Engineer: The target is Rap1 GTPase-GDP dissociation stimulator 1-like isoform X1 from Physeter macrocephalus, possibly a single domain: MLSAGVTEAVLKFLKSEMPPVQFKLLGTLRMLIDAQAEAAEQLGTNVKLVERLVEWCEAKDHAGVMGESNRLLSALIRHSKSKVSPGGNRSFIYEID

The starting design is an 88-residue minibinder: MRRRRSSIRDRLARLIARVLRLYGRDFARALVDNFEEFENRYEDRWRRRGPSGGPDDWWSDDVLDDFDEYLVDRLARVLARAARARRR

The two are predicted to dock like this:
């Protein structure tokens, strides 16, 4: 499980407007998930992260950021699916609204 | 699918796995410091890119590799500091 400090660090840089920062944050998050599968569940339930990923997937101004966002979302969804619980969809990505 | 050649990304992934599991707070600090330095180093370049916005500057291999290299260094230092601290 990710420590709260790691989560706070991630959230801080979700606000960045610089595409290379966004790109590298997304790649780092994918490496976190590769290192600890349980991180995918924790990240996938973080509303701020999921909201930002959806924004980047739809922004279309930066193909690299859009691509990494899609890859990260896919990884989060796959982890959520492997922990399927009909009543506990805390990991599902589009619960932002 | 998996690339065979060694890369800075592979080394970074290994360091992330080690530091994240054992030293989560130190990982978070290293991540923050790395992103802040990366922003500071390239924010001026981003702001001064002119009307044409030399946009490919910040997608160059040099810029993207700097991030990875610096993070590798920071995470390696976390491990080194942790090793010294254990001498107590």
């Amino acid at each position: 499980m990710l420590s709260a400090g790691v989560t706070e660090a991630v959230l801080k840089f979700l606000k960045s407007e610089m595409p290379p920062v966004q790109f590298k944050l997304l790649g780092t998050l994918r490496m976190l998930i590769d290192a600890q599968a349980e991180a995918a569940e924790q990240l996938g339930t973080n509303v701020k992260l999921v909201e930002r990923l959806v924004e980047w997937c739809e922004a279309k101004d930066h193909a690299g950021v859009m691509g990494e966002s899609n890859r990260l979302l896919s990884a989060l969804i796959r982890h959520s699916k492997s922990k399927v619980s009909p009543g506990g969809n805390r990991s599902f990505i589009y619960e932002i609204d | 699918m998996r690339r065979r050649r060694s890369s800075i990304r592979d080394r970074l992934a290994r360091l992330i796995a080690r530091v994240l599991r054992l030293y989560g707070r130190d990982f978070a600090r290293a991540l923050v410091d790395n992103f802040e330095e990366f922003e500071n180093r390239y924010e001026d370049r981003w702001r001064r890119r002119g009307p044409s916005g030399g946009p490919d500057d910040w997608w160059s291999d040099d810029v993207l590799d700097d991030f990875d290299e610096y993070l590798v260094d920071r995470l390696a230092r976390v491990l080194a500091r942790a090793a010294r601290a254990r001498r107590r």

How does it sit?

Analyst: Every structure and binding effect here is a computational prediction, not a measurement. Binder helix 1 lays Leu12 and Ile16 against target Met31, and Leu20 against target Leu2, Val6, Leu32 and Gln36. Helix 2 runs past target Val6, Phe13 and Val21, while helix 3 sets two tryptophans around target Pro19. Salt bridges join binder Glu36 to target Lys12, and binder Asp68, on helix 4, to target Lys24.

Engineer: Is the binder variant Val32Leu + Phe38Glu + Trp58Glu + Leu64Ala expected to increase affinity?

Analyst: No; a large decrease is expected, and no reliable pose emerges. Binder Phe38 and Trp58 both cover target Pro20 in the starting design, our baseline. Carboxylates probably suit that nonpolar ring poorly, though no mutation is tested alone.

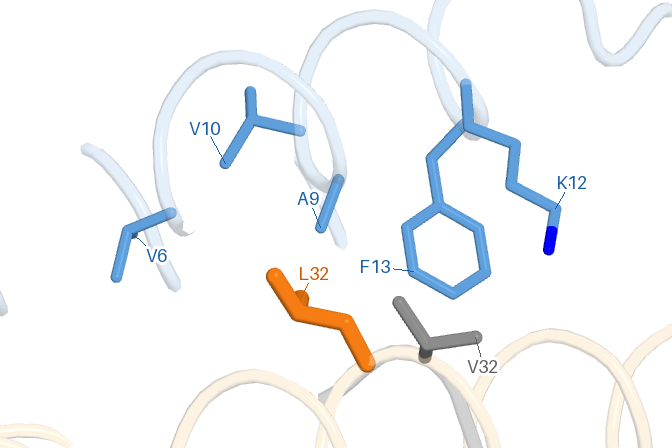
Val32Leu near target Ala9 and Phe13, with the old side chain gray, the new one orange and target residues blue. The close-ups each come from a single predicted structure, whose polar contacts are dashed; the text goes by what most predictions agree on, which may be fewer bonds.

Engineer: How does Ile8Arg + Val32Ala + Glu43Ala + Trp59Ala alter the interaction?

Analyst: The predicted interaction is about the same, so the baseline stays. Binder position 59 gives up target Pro19, Phe23 and Val65. Binder Trp58 picks up target Phe23 and binder Ala43 meets target Met18, which may compensate.

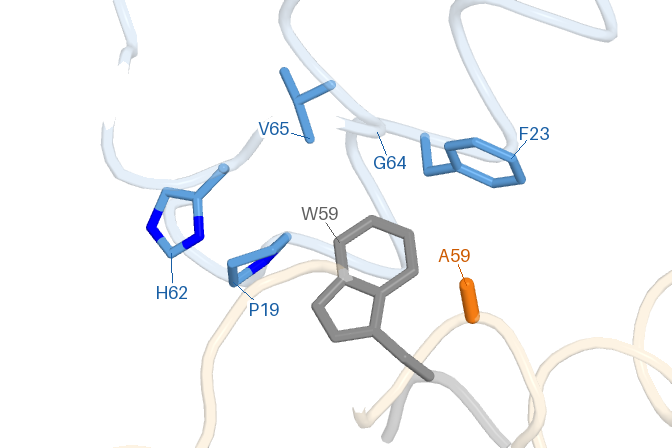
Trp59Ala beside target Pro19, Phe23 and Val65.

Engineer: Is Ala28Met + Leu31Lys + Phe35Tyr + Glu36Asp expected to enhance or reduce affinity?

Analyst: It is expected to reduce it sharply, with no dependable pose. In the baseline, binder Phe35 sits among target Phe13, Val21, Lys24 and Leu25. A hydroxyl may be unwelcome there, and the shorter aspartate may struggle to reach target Lys12.

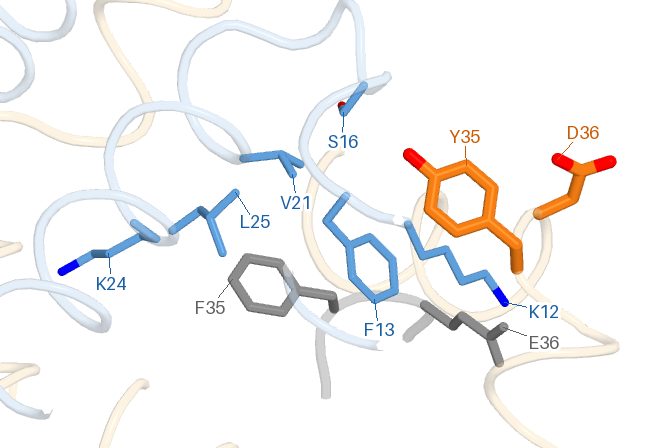
Phe35Tyr + Glu36Asp laid onto the earlier pose, near target Lys12, Phe13 and Leu25.

Engineer: Up, down or flat for Leu12Arg + Glu36Asp + Trp59Phe?

Analyst: Predicted binding is far down, and the placement is uncertain. Since alanine is tolerated at binder position 59, I suspect the new charge beside target Met31 or the shortened acid facing target Lys12.

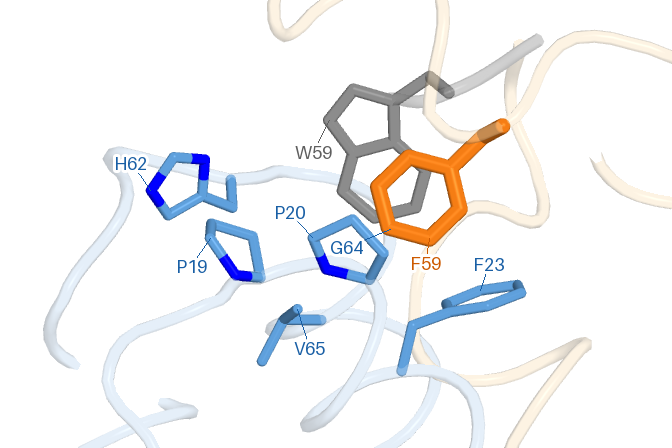
Trp59Phe laid onto the earlier pose, beside target Pro19, Phe23 and Val65.

Engineer: Is Val32Ser + Phe35Leu + Phe38Leu predicted to strengthen or weaken binding?

Analyst: It is predicted to strengthen it, and this becomes the baseline. Binder Ser32 and Leu35 keep target Phe13 while releasing target Ala9 and Val21, respectively. Binder Leu38 adds target Lys24 to its contacts with Pro20 and Val21. Leucines may let helix 2 settle more comfortably while keeping it hydrophobic, but the three mutations share the result.

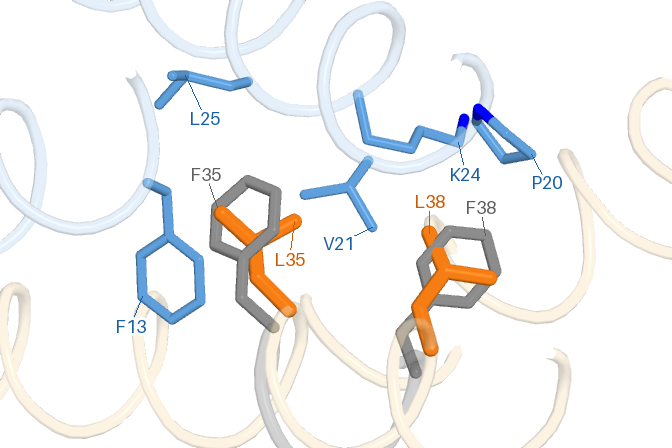
Phe35Leu + Phe38Leu among target Phe13, Pro20, Val21 and Lys24.

Engineer: Should Glu39Met + Trp46Gly + Trp59Tyr + Asp68Glu raise affinity over that baseline?

Analyst: No; a steep drop is expected, without a trustworthy pose. Binder Trp46 rests on target Glu17 and Met18 in the baseline. Glycine removes that side chain and may loosen helix 2, while a longer acid could misalign the bridge to target Lys24.

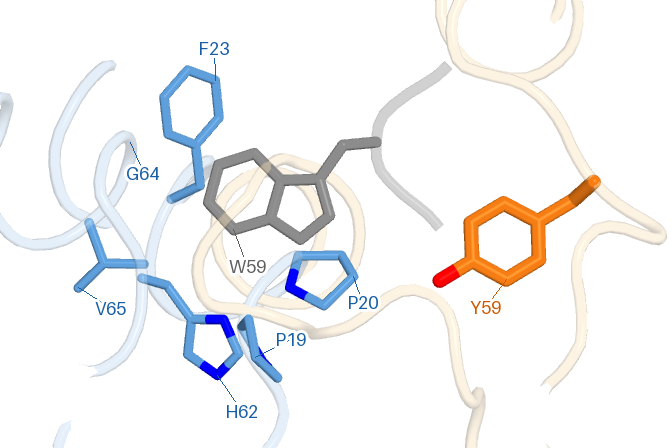
Trp59Tyr laid onto the earlier pose, near target Pro19, Pro20 and Phe23.

Engineer: What does Leu12Phe + Phe27Tyr + Glu36Gln do to the interaction?

Analyst: The modelled interaction is greatly diminished, and the binder has no clear placement. Glutamine cannot form the salt bridge to target Lys12, and tyrosine adds a polar group to a ring facing target Val6 and Leu32. Either could contribute.

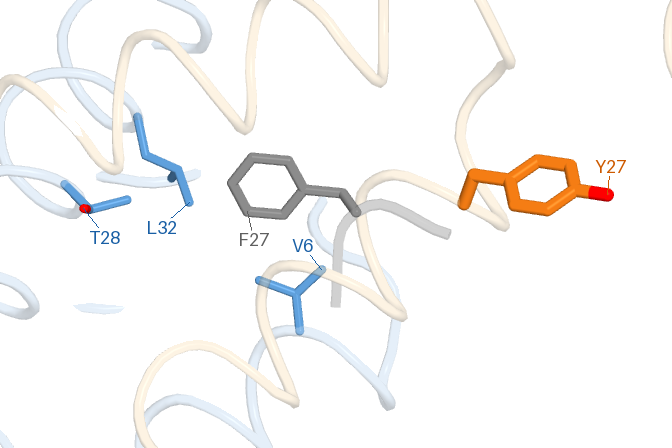
Phe27Tyr laid onto the earlier pose, beside target Val6, Thr28 and Leu32.

Engineer: Is Leu20Ser + Phe27Thr + Phe67Leu + Asp68Ala affinity-enhancing or affinity-reducing?

Analyst: It is expected to be strongly reducing, with the pose unresolved. Small polar side chains probably leave target Val6 and Leu32 poorly covered, and alanine removes the charge paired with target Lys24.

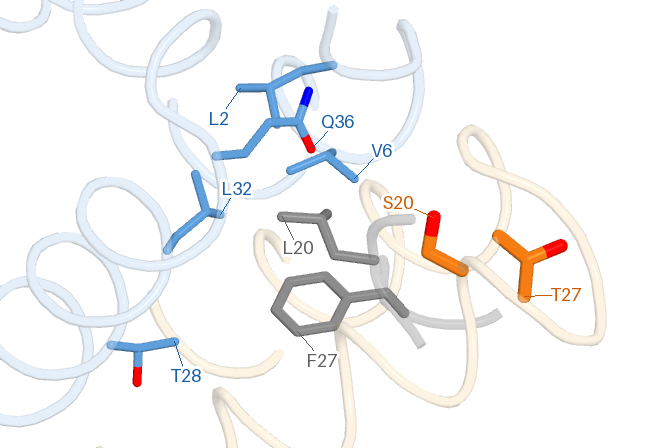
Leu20Ser + Phe27Thr laid onto the earlier pose, near target Leu2, Val6 and Leu32.

Engineer: Does Phe27Trp + Ser32Lys + Glu43Asp + Phe67Met send binding up, down or flat?

Analyst: Far down in the prediction, with no credible pose to inspect. Tryptophan may crowd target Val6 and Leu32. Binder Ser32 lies against target Phe13, so lysine there could also bring a like charge near target Lys12.

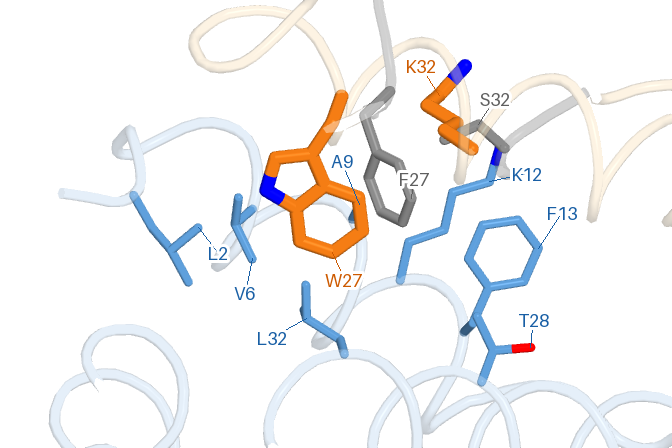
Phe27Trp + Ser32Lys near target Val6, Lys12, Phe13 and Leu32.

Engineer: Would Arg25Tyr + Phe27Leu + Ala28Ile + Trp58Tyr strengthen or weaken binding?

Analyst: It is predicted to weaken it greatly. Binder Ile28 reaches target Leu2 and Val10, but binder Leu27 only grazes target Leu32, and binder Leu20 loses target Leu2. The new bulk seems to displace existing packing.

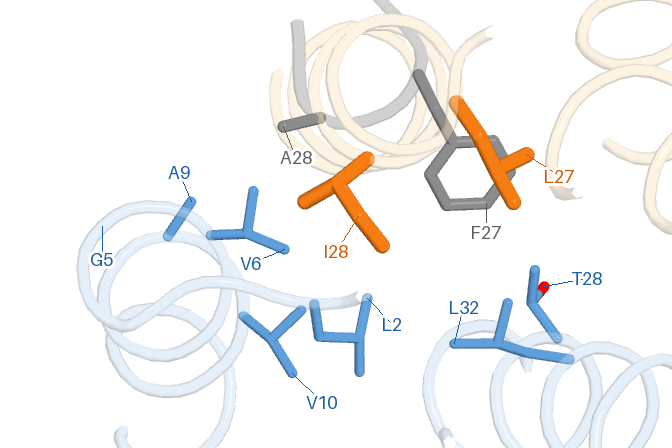
Ala28Ile + Phe27Leu among target Leu2, Val6, Val10 and Leu32.

Engineer: Is an affinity increase expected from Glu39Ala + Phe67Tyr + Asp68Glu?

Analyst: No; a large decrease is expected, and the pose is unreliable. Alanine trims a side chain that lies on target Met18 and Val21. Binder Glu68 retains the negative charge, so the geometry around target Lys24 may matter too.

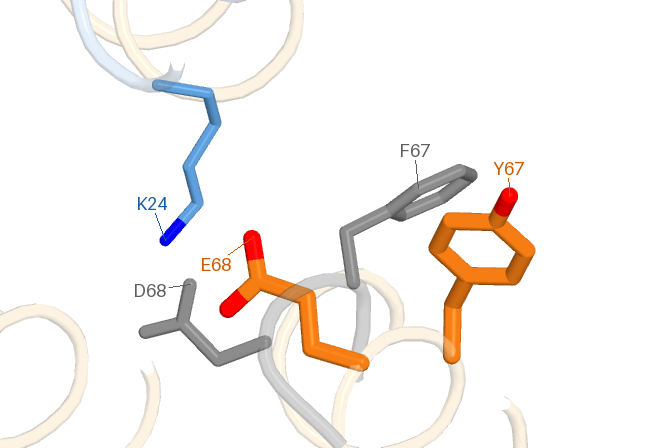
Phe67Tyr + Asp68Glu laid onto the earlier pose, beside target Lys24.

Engineer: How does Arg9Gln + Asn34Ser + Tyr42Leu + Leu71Phe change the interaction?

Analyst: The predicted interaction is enhanced, and all four mutations join the baseline. Binder Leu42 settles on target Met18 and Pro20, where tyrosine only skims the methionine. Binder Phe71 makes fuller contact with target Thr28, and binder Gln9 removes a positive charge near target Arg30. Binder Ser34 makes no lasting contact. Better packing and less repulsion plausibly outweigh the contacts lost at binder positions 32, 35 and 38.

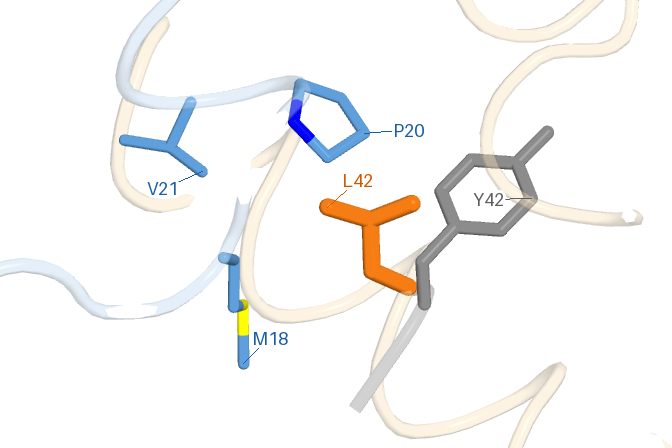
Tyr42Leu beside target Met18, Pro20 and Val21.

Engineer: Should Val19Ala + Arg25Glu + Asp68Thr enhance or reduce affinity?

Analyst: A large reduction is expected. Binder Thr68 offers target Lys24 a hydrogen bond in place of the salt bridge. The other two positions hardly engage the target, so the lost charge pair is the likeliest cause, though effects on the binder's fold remain possible.

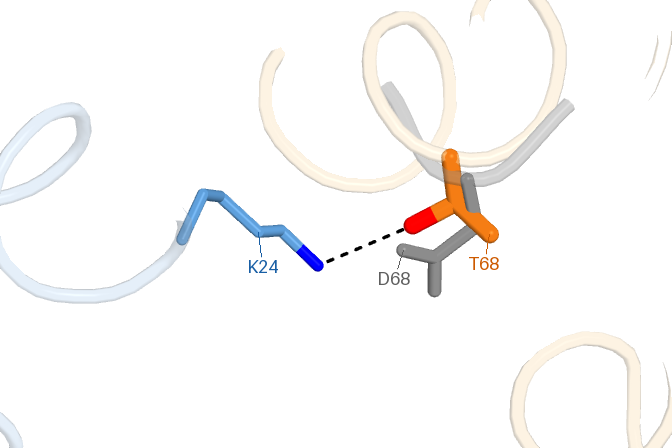
Asp68Thr beside target Lys24.

Engineer: Up, down or flat with Ile16Val + Ala28Met + Glu43Asn?

Analyst: Computed binding is far down. Binder Val16 scarcely reaches target Met31. Binder Met28 extends to target Leu2 and Val10, while binder Leu20 and Phe27 shed contacts, resembling the round with isoleucine at that position.

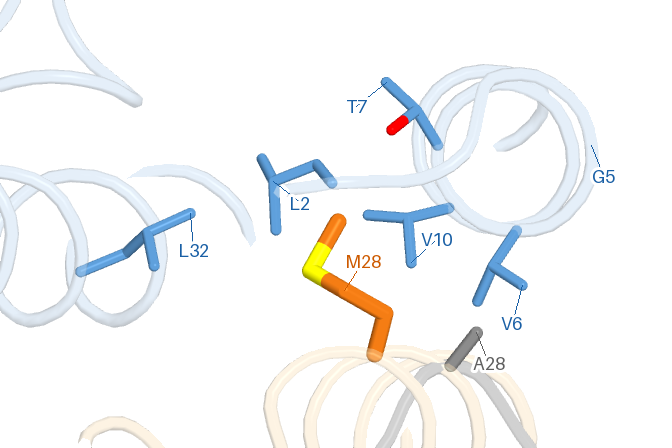
Ala28Met among target Leu2, Val6 and Val10.

Engineer: Does Ala13Val + Ala28Tyr + Ser32Met + Leu38Phe strengthen or weaken binding?

Analyst: It is predicted to weaken it. Binder Met32 gains target Ala9 and binder Phe38 gains target Pro20, but binder Glu36 and Glu39 both come off target Phe13. The larger side chains may shift how helix 2 sits.

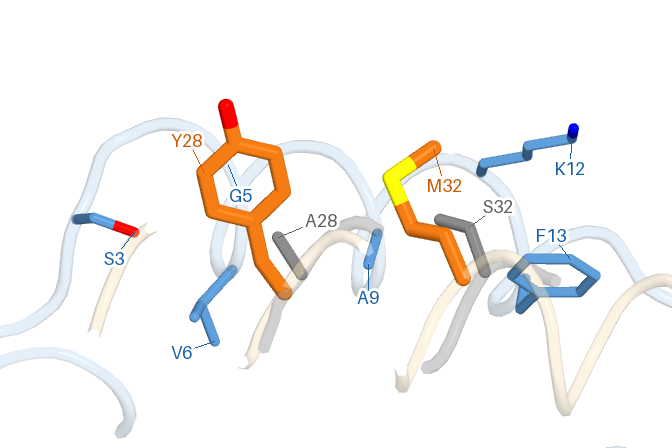
Ala28Tyr + Ser32Met near target Gly5, Val6, Ala9 and Phe13.

Engineer: Is Ala17Leu + Ala28Gly + Phe67Tyr expected to increase affinity?

Analyst: No; a decrease is expected. Binder Leu17 gains packing against target Ala35, but binder Gly28 only brushes target Gly5 and Val6, and binder Leu64 loses its backbone hydrogen bond to target Lys24. Alanine's methyl may provide both fit and helix stability at binder position 28.

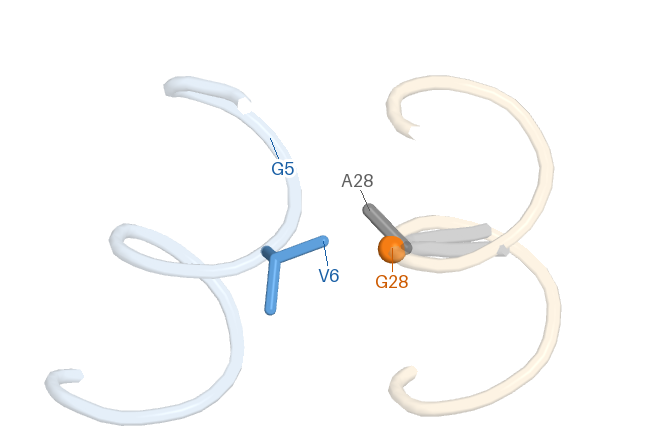
Ala28Gly beside target Gly5 and Val6.

Engineer: How is the interaction altered by Leu35Phe + Glu36Gln + Phe67Met?

Analyst: It is greatly diminished in the prediction. The restored binder Phe35 spreads across target Phe13 and its neighbours, but binder Gln36 loses the bridge to target Lys12, and binder Phe27 leaves target Leu32. Broader contact apparently fails to repay those losses.

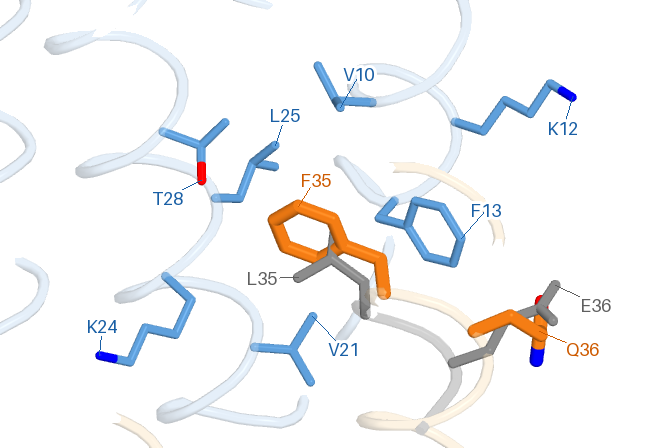
Leu35Phe + Glu36Gln near target Lys12, Phe13, Val21 and Leu25.

Engineer: Is Arg21Leu + Gly24Ser + Ala28Phe + Trp59Phe enhancing or reducing?

Analyst: It is expected to reduce affinity sharply. Binder Phe28 occupies target Leu2 and Val6, which binder Leu20 and Phe27 respectively lose, and the salt bridge to target Lys12 disappears. Crowding is a plausible cause, although binder Phe59 also gives up target Val65.

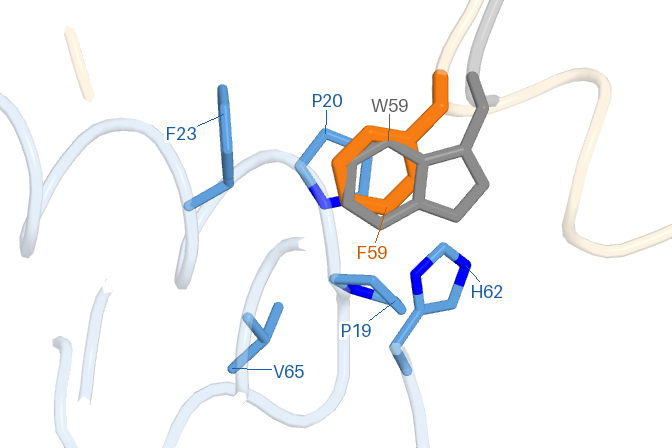
Trp59Phe near target Pro19, Pro20, Phe23 and Val65.

Engineer: Which design comes out best overall?

Analyst: The one carrying Arg9Gln + Val32Ser + Asn34Ser + Phe35Leu + Phe38Leu + Tyr42Leu + Leu71Phe. Its predicted binding is far better than the starting design's, and its interface is modelled with confidence.

Its sequence is: MRRRRSSIQDRLARLIARVLRLYGRDFARALSDSLEELENRLEDRWRRRGPSGGPDDWWSDDVLDDFDEYFVDRLARVLARAARARRR

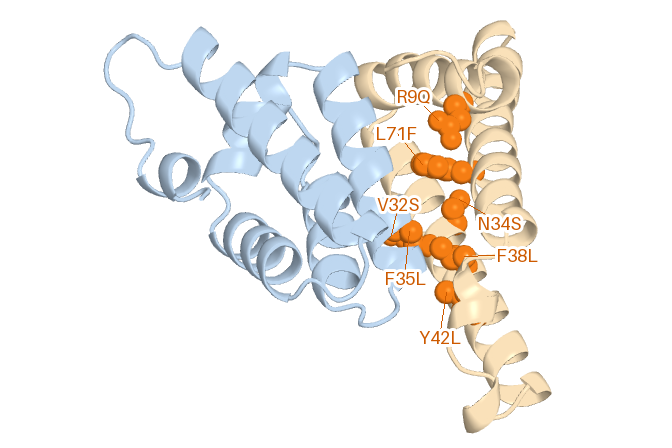
The final complex, with the target pale blue, the binder pale orange and side chains that differ from the start as orange spheres.

Engineer: What does this target want from a binder?

Analyst: The mutations all come in groups, so individual preferences are inferences. The predictions favor hydrophobic cover: binder Leu12 and Ile16 on target Met31, binder Leu20 and Phe27 around target Leu32, and binder Phe71 on target Thr28. They favor leucines over aromatics at binder positions 35, 38 and 42, along target Phe13, Val21 and Met18. Binder Trp58 and Trp59 cover target Pro19 and Pro20, though the second tryptophan appears dispensable in the starting design.

They also favor two particular acids, binder Glu36 for target Lys12 and binder Asp68 for target Lys24, along with a neutral residue near target Arg30. Small side chains suit the face against target Gly5, Val6 and Ala9: alanine at binder position 28, and serine or alanine at 32.

The changes to avoid are neutralizing or resizing either acid, replacing binder Phe27, adding bulk at binder positions 28 or 32, and trimming binder Ala28 to glycine. Every round containing one of those is predicted to bind less well, even when the new side chain touches more of the target.